The target is a response regulator transcription factor from Vibrio, possibly just one domain of it: MDEIAVVLIGYDYINDQLYNHLLSAMTLNLNLVIYNVPLDLCTEEIAPWVCLKGILYEDAPVEHLIRCVESVANGNLWLPRELMASMLNQLKPYALSSQHGLEELTKREKQILDRLVCGRSNLQIANELFVAESTVKTHIYKLYKKINVNCRREAIRFVRQHGDVEVQL

The starting design is a 66-residue minibinder: MPELIIPKDPEKRRQNRELPVKVAEALRSRGSIVTMIPFAELMPEEAKGMSPEEAEDLEFFIFRIR

Structure prediction before any mutation:
């Protein structure tokens, strides 16, 4: 028996702090529906809530809320088009990061990048991979160009921003 | 602990309490098996220290729908 969890909460109770707490406290997929949403809501304020699956404005009839919950439980979205567009725009950097060269890295370049993030020096990397230090420097130059960074600090930041999002799309 | 917001408008507080119950009743009447888990059971640490009025106003539920 498959169970679908839909969290139904009034707009007046939820903010970024509670949303993020729900994400951390729940071990299963969060399917959030909020209701009594003000008619003048700025969608950009809630677009970062990627687990938000439905909204109902304060003037919506109860039957729409019932259908919304049923639809969300079946895996659908109940969101205004403008909000969905804002959410997609916030996801574009992750989609473009799969095209920013991470998939273009050779196996060797990935091995080197992983060790850079862990704080290894070029010499340590060379020793661990059984290659000359000059070879490591050449691979680092190539991987920097592929992921469009200019130094170690930028490479580490790139991995922290994109490496934590495994196949998010 | 997140900062909880209690609506000032009594009508909005009443709607927030009543709407989830109406949704659950309607889903059950349509043949769904619905289990409602109130805020205090879902998030017991956050519910500590709340007045009875605040606890009544914080109804969000997990619907297990089959």
């Amino acid at each position: 028996m498959d169970e679908i969890a839909v969290v139904l909460i009034g707009y007046d109770y939820i903010n970024d702090q509670l949303y993020n707490h729900l994400l951390s406290a729940m071990t299963l997929n969060l399917n959030l529906v909020i209701y009594n949403v003000p008619l003048d809501l700025c969608t950009e304020e809630i677009a970062p809530w990627v687990c938000l699956k439905g909204i109902l404005y304060e003037d919506a009839p109860v039957e729409h809320l019932i259908r919304c919950v049923e639809s969300v439980a079946n895996g659908n979205l109940w969101l205004p088009r403008e909000l969905m567009a804002s959410m997609l725009n916030q996801l574009k950097p992750y989609a473009l990061s799969s095209q920013h060269g991470l998939e273009e890295l050779t196996k060797r370049e990935k091995q080197i990048l992983d060790r850079l993030v862990c704080g290894r020096s070029n010499l340590q990397i060379a020793n661990e991979l059984f290659v000359a230090e000059s070879t490591v420097k050449t691979h680092i130059y190539k991987l920097y160009k592929k992921i469009n960074v200019n130094c170690r600090r930028e490479a580490i930041r790139f991995v922290r921003q994109h490496g934590d999002v495994e196949v998010q799309l | 602990m997140p900062e909880l917001i209690i609506p000032k408008d009594p009508e909005k507080r009443r709607q927030n309490r009543e709407l989830p119950v109406k949704v659950a009743e309607a889903l059950r009447s349509r043949g769904s098996i619905v289990t409602m888990i109130p805020f205090a059971e879902l998030m017991p640490e956050e519910a500590k220290g709340m007045s009875p009025e605040e606890a009544e106003d914080l109804e969000f539920f997990i619907f297990r729908i089959r």

The site centers on a target strand running from Ile4 to Gly10, which pairs with the binder's second strand. On one side, the binder's first helix rests on target Tyr35, Leu65, Ile66, Val69 and Glu70. Elsewhere, binder loops reach target Tyr13, Leu18, His21 and Leu22.

All structures and outcomes here are computed, and none is measured in an experiment. Each candidate is compared with the parent, the best design so far, and its mutations carry forward only if it comes out ahead.

## Candidate 1

What do K22L and I62W do to the starting design? They leave the prediction about level. On the binder's strand, Trp62 trades isoleucine's contacts with target Ala5 and Met26 for Val7 and Leu22, plausibly an even exchange of hydrophobic surface. Binder position 22, in the first helix, has little hold on the target with either side chain.

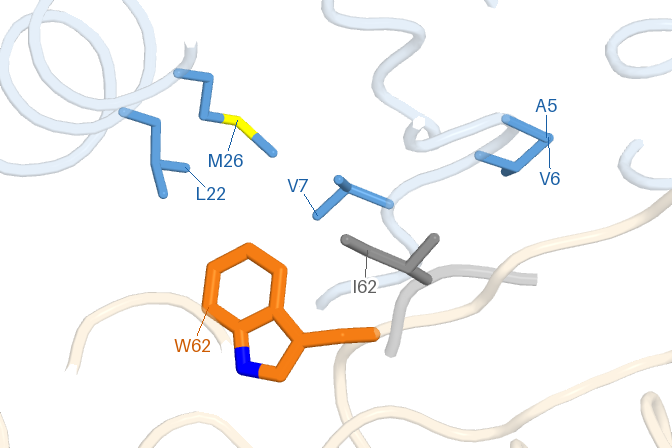
I62W near target Ala5, Val7, Leu22 and Met26, with the old side chain gray, the new one orange and the target's residues blue. Here and below, any dashes link polar atoms that lie close in one sampled model; the discussion ignores those that don't recur across predictions.

## Candidate 2

How does the binder fare with P20A and L58E? It scores below the parent. Its helical Pro20 lies against target Leu8 and Tyr35, and its loop residue Leu58 against Tyr13. Neither the small alanine nor the charged glutamate keeps those contacts, so lost nonpolar packing is a likely cause.

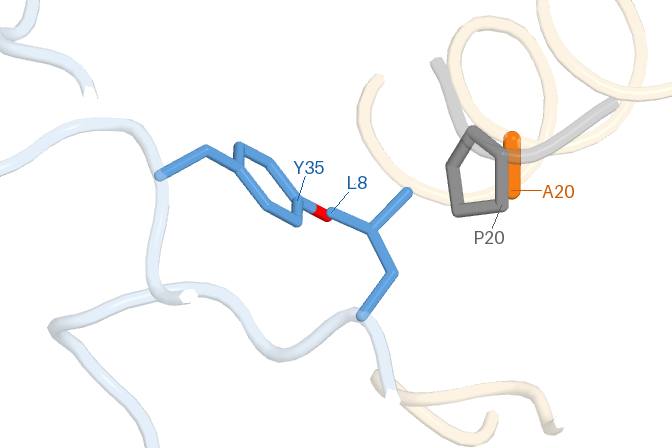
P20A beside target Leu8 and Tyr35.

## Candidate 3

Do D57Q and F61W change the prediction? Not appreciably. Binder Gln57 keeps the backbone hydrogen bond to target Tyr13 but stops packing against it. The bulkier Trp61 only grazes the target strand, losing Phe61's backbone pairing with Leu8. The contacts do not explain why this costs so little.

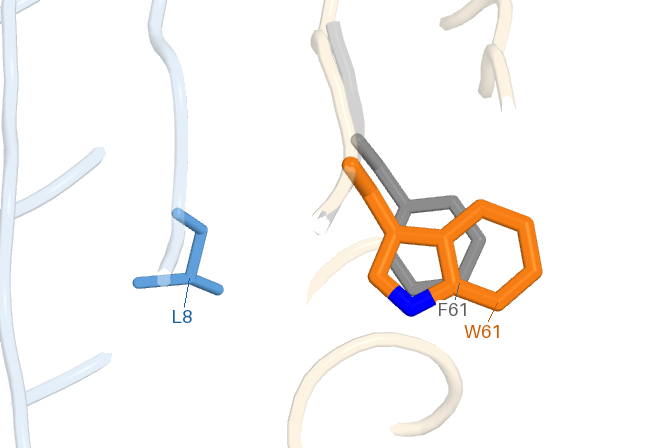
F61W beside target Leu8.

## Candidate 4

What comes of I5W with I62Y? The pair ties with the parent. Binder Tyr62 keeps target Ala5 and Met26 and adds Val7, while Trp5, in the N-terminal loop, gives up isoleucine's packing on target Asn15. A gain and a loss may be cancelling.

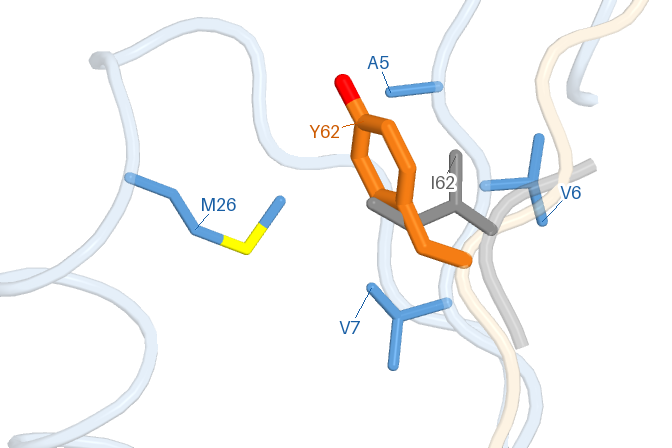
I62Y with target Ala5, Val6, Val7 and Met26.

## Candidate 5

Where do R13A and I65R leave the design? It comes out behind in the prediction. Binder position 13, in the first helix, only brushes target Tyr13 before and after. Near the strand's end, Arg65 packs on target Ile4, but the binder shifts and its Pro2 leaves target Gln17, Leu18 and His21. A long, charged side chain may suit this largely nonpolar spot poorly.

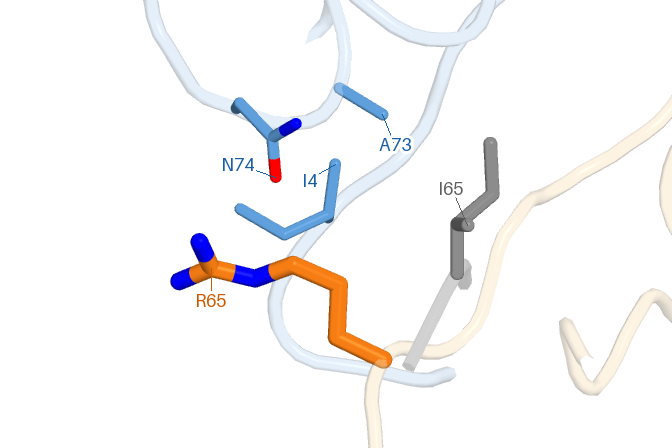
I65R near target Ile4, Ala73 and Asn74, with the old binder overlaid on the new pose.

## Candidate 6

What is the effect of A26W and E46S? Together they are predicted to weaken binding. Binder Trp26 packs on target Ile66 as alanine does, so its bulk finds no new partner. In the second helix, Ser46 still hydrogen-bonds to target His21 but no longer packs against it, perhaps because it is too short.

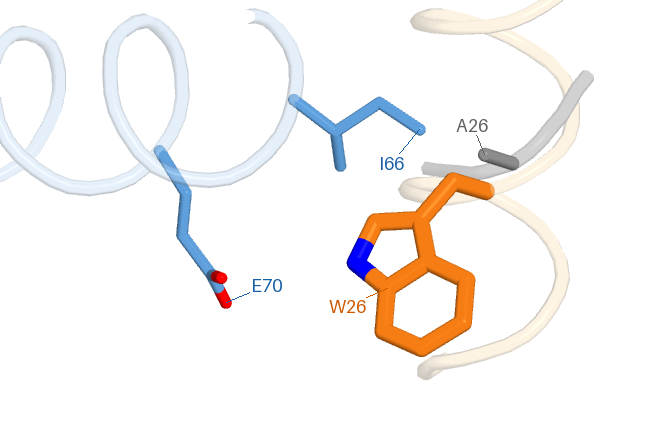
A26W beside target Ile66 and Glu70.

## Candidate 7

How do N16I and I65S compare with the parent? They are inferior by the score. In the first helix, binder Ile16 preserves asparagine's contacts and adds packing on target Tyr35. The small, polar Ser65, however, loses isoleucine's light touch on target Ile4, Val69 and Ala73. The binder shifts again, suggesting that position 65 helps seat it.

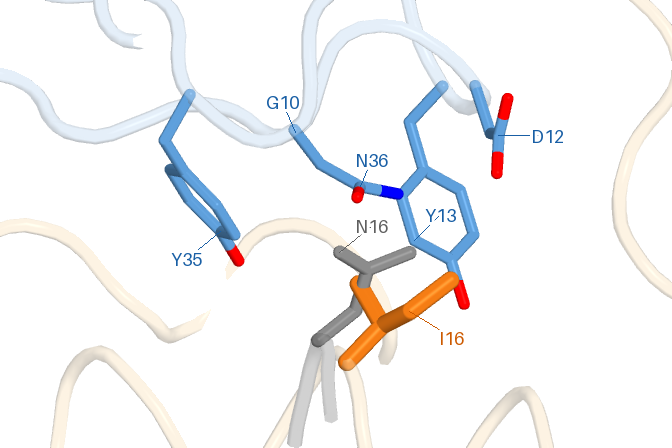
N16I among target Asp12, Tyr13, Tyr35 and Asn36.

## Candidate 8

And E3Q with F60S? The score is essentially unchanged. Binder Gln3 loses the backbone hydrogen bonds to target Asn15 and Gln17, and Ser60 gives up phenylalanine's packing on target Ile9. The binder's neighboring Phe61 takes over Ile9, which may compensate.

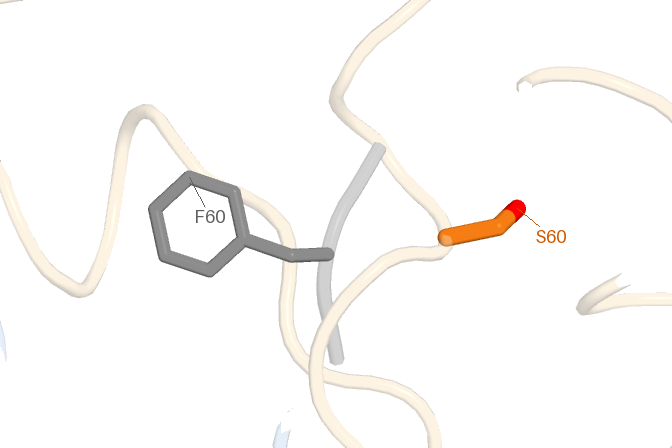
F60S, with the old binder overlaid on the new pose and no target residue close enough to draw.

## Candidate 9

What happens with I6G and E59Y, both in loops? The candidate comes out even with the parent. Binder Gly6 forms a backbone hydrogen bond with target Asp12, possibly helped by glycine's flexibility, while Tyr59 merely skims target Val7 and Leu8. Binder Pro2 loses its packing here too, so that loss need not lower the prediction.

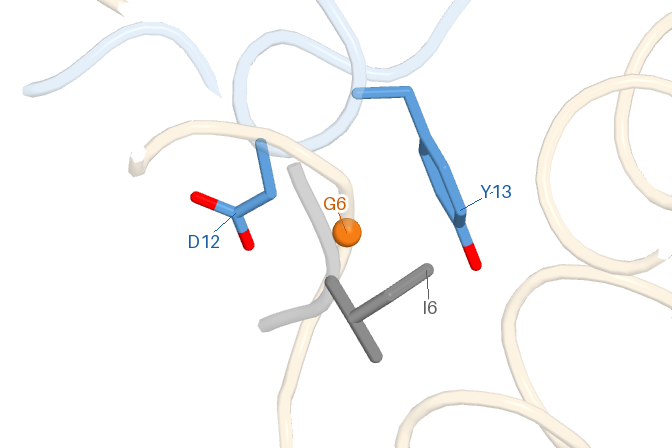
I6G beside target Asp12 and Tyr13.

## Candidate 10

What do S32Y and F63L do? They are predicted to strengthen binding, and this candidate becomes the parent. Binder Ser32, in the loop after the first helix, makes no lasting contact. Tyrosine there packs on target Met1 and Glu70 and hydrogen-bonds to Glu70 and Asn74, as suits a ring tipped with a hydroxyl. Binder Leu63 keeps the backbone pairing with target Val6 but gives up phenylalanine's packing on Leu8 and Val69. Tyr32 looks the likelier source of the gain, though neither mutation is tested alone.

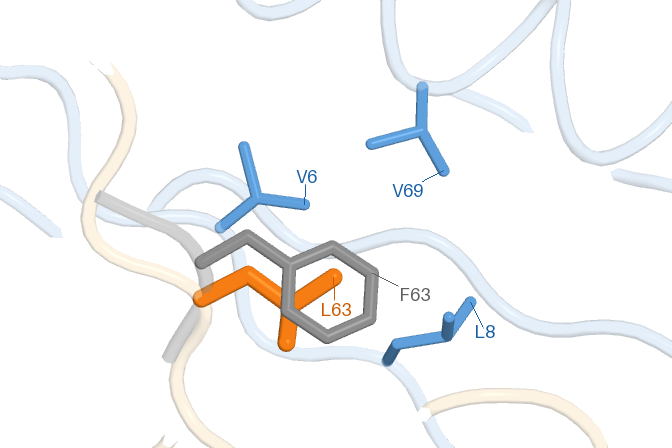
F63L with target Val6, Leu8 and Val69.

## Candidate 11

How does the new parent respond to V23F and D57E? The result scores below it. Binder Val23 sits against target Leu8, Leu65 and Val69, whereas phenylalanine keeps only Leu65 of these and reaches Tyr35. Binder Glu57 retains the backbone hydrogen bond to target Tyr13, so the more probable trouble is a ring too large for valine's niche.

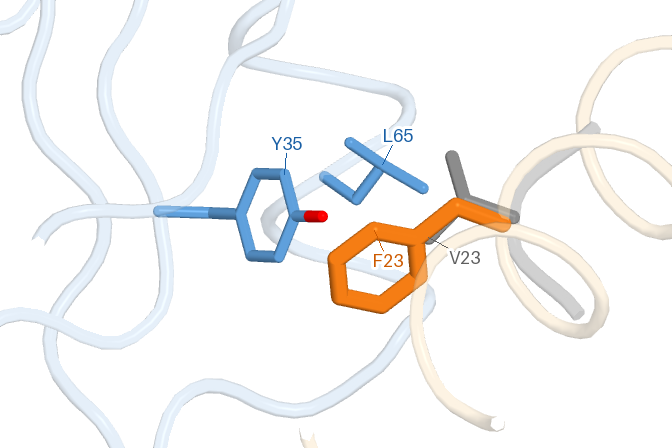
V23F near target Tyr35 and Leu65, with the old binder overlaid on the new pose.

## Candidate 12

What about two tryptophans, R13W and F60W? They come out behind in the prediction. Binder Trp13 touches target Tyr13 as faintly as arginine does. Trp60 leaves target Ile9 for Leu22, and binder Pro2 and Lys12 lose packing. The larger ring may not fit where phenylalanine sits.

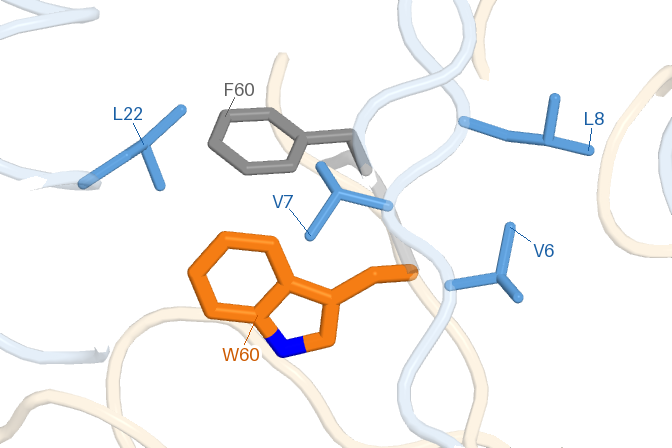
F60W near target Val7, Leu8 and Leu22, with the old binder overlaid on the new pose.

## Candidate 13

How do the neighboring mutations K12D and R13M fare? They are predicted to weaken binding. Binder Lys12 forms a salt bridge with target Asp12, and aspartate removes it and presents a like charge, which may explain why the binder shifts. Binder Met13 stays at the fringe of target Tyr13.

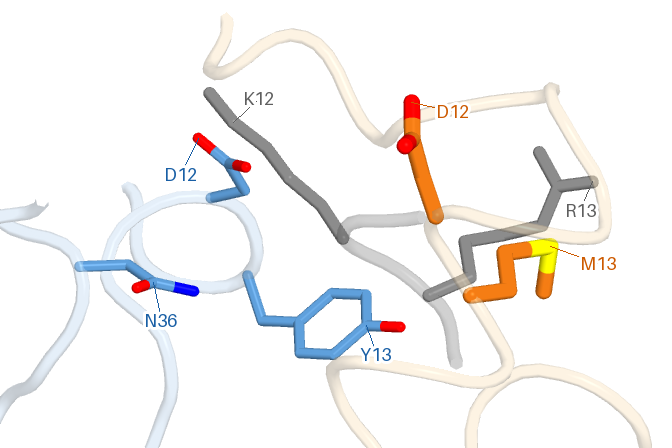
K12D and R13M near target Asp12, Tyr13 and Asn36.

## Candidate 14

What follows from R13K and I65W? The candidate scores far below the parent. In the parent, binder Ile65 pairs its backbone with target Ile4 and packs on Ala73. Tryptophan loses both interactions, merely resting on Ile4, and the binder moves. Binder Lys13 keeps its charge but has no stable contact. Disrupted strand pairing seems the likelier cause, although every mutation of binder Arg13 also belongs to a lower-scoring candidate.

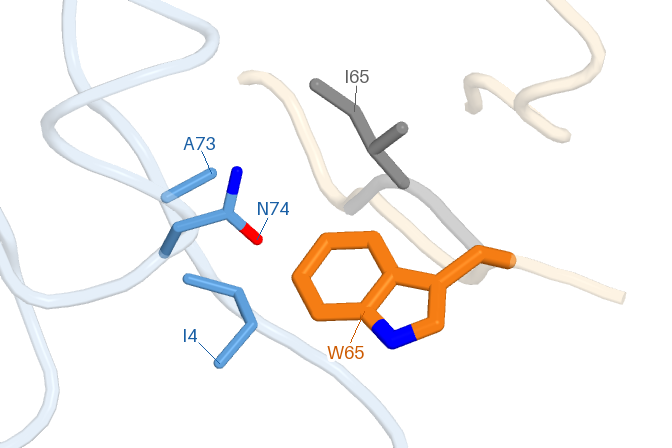
I65W near target Ile4, Ala73 and Asn74, with the old binder overlaid on the new pose.

## Candidate 15

What do F60I and I62Y do together? The pair is superior by the score and gives a new parent. Binder Ile60, a branched residue well suited to strands, keeps target Ile9 and adds Tyr13. Tyr62 holds target Ala5 and trades Met26 for Val7. Binder Leu4 and Ile5 also engage target Tyr13, while Pro7 lets go. Since I62Y appears earlier in a tie, the gain may depend on Ile60 or on the combination.

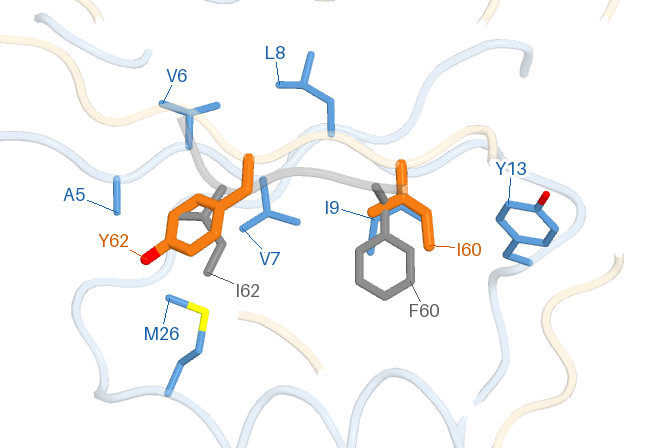
F60I and I62Y with target Ala5, Val7, Ile9, Tyr13 and Met26.

## Candidate 16

What is the result of M1F and Y62F? They come out far behind in the prediction. At the binder's N-terminus, Phe1 gains packing on target His21, but Phe62 loses Ala5 and Val7, and binder Leu4 and Ile5 release target Tyr13. Tyrosine's hydroxyl has no identified hydrogen bond to the target, and isoleucine packs here without one, so the contacts leave the cause uncertain.

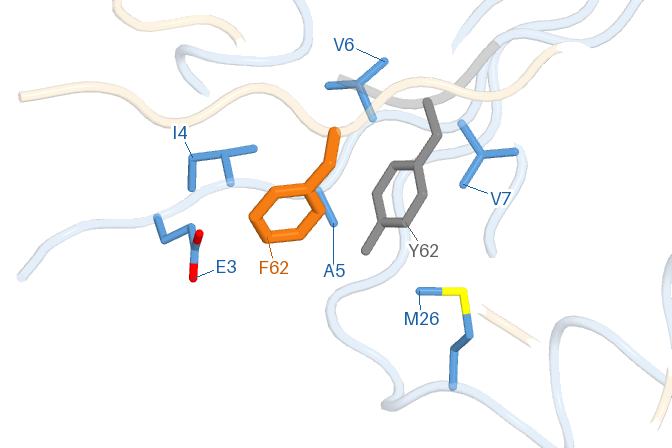
Y62F near target Ala5, Val6, Val7 and Met26.

## The resulting design

Candidate 15 is the best overall. It carries S32Y, F60I, I62Y and F63L, scores far above the starting design and has a confidently predicted interface.

Its sequence is: MPELIIPKDPEKRRQNRELPVKVAEALRSRGYIVTMIPFAELMPEEAKGMSPEEAEDLEIFYLRIR

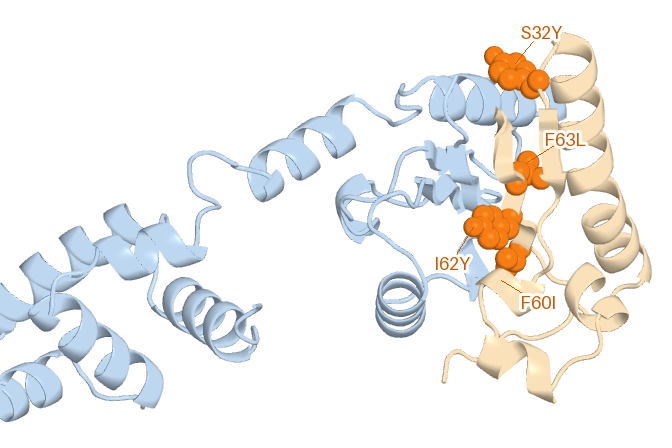
The whole final complex, with the target pale blue, the binder pale orange and the side chains that differ from the start as orange spheres.

What does this target want from a binder? The predictions favor a continuous paired strand, with the backbones of binder Glu59, Phe61, Leu63 and Ile65 bonded to target Gly10, Leu8, Val6 and Ile4. Along it, they favor branched hydrophobic side chains at binder positions 60, 63 and 65, and a tyrosine at 62 over target Ala5 and Val7.

Beside the strand, the favored design sets compact nonpolar residues, binder Leu19, Val23 and Ala26, against the target's Leu65, Ile66 and Val69 patch. At the polar edge, binder Arg30 forms a salt bridge with target Glu70, and Tyr32 hydrogen-bonds to Glu70 and Asn74. Binder Leu4, Leu58 and Ile60 gather around target Tyr13, while Leu42 and Met43 cover target Leu22 and Leu18.

The predictions disfavor replacing binder Ile65 or Arg13, placing large rings at 23 or 26 or tryptophan at 60, and facing target Asp12 with an acid. They also disfavor stripping the packing from binder positions 20, 46 and 58, and combining M1F with Y62F. Because the mutations come in pairs, each of these preferences remains an inference.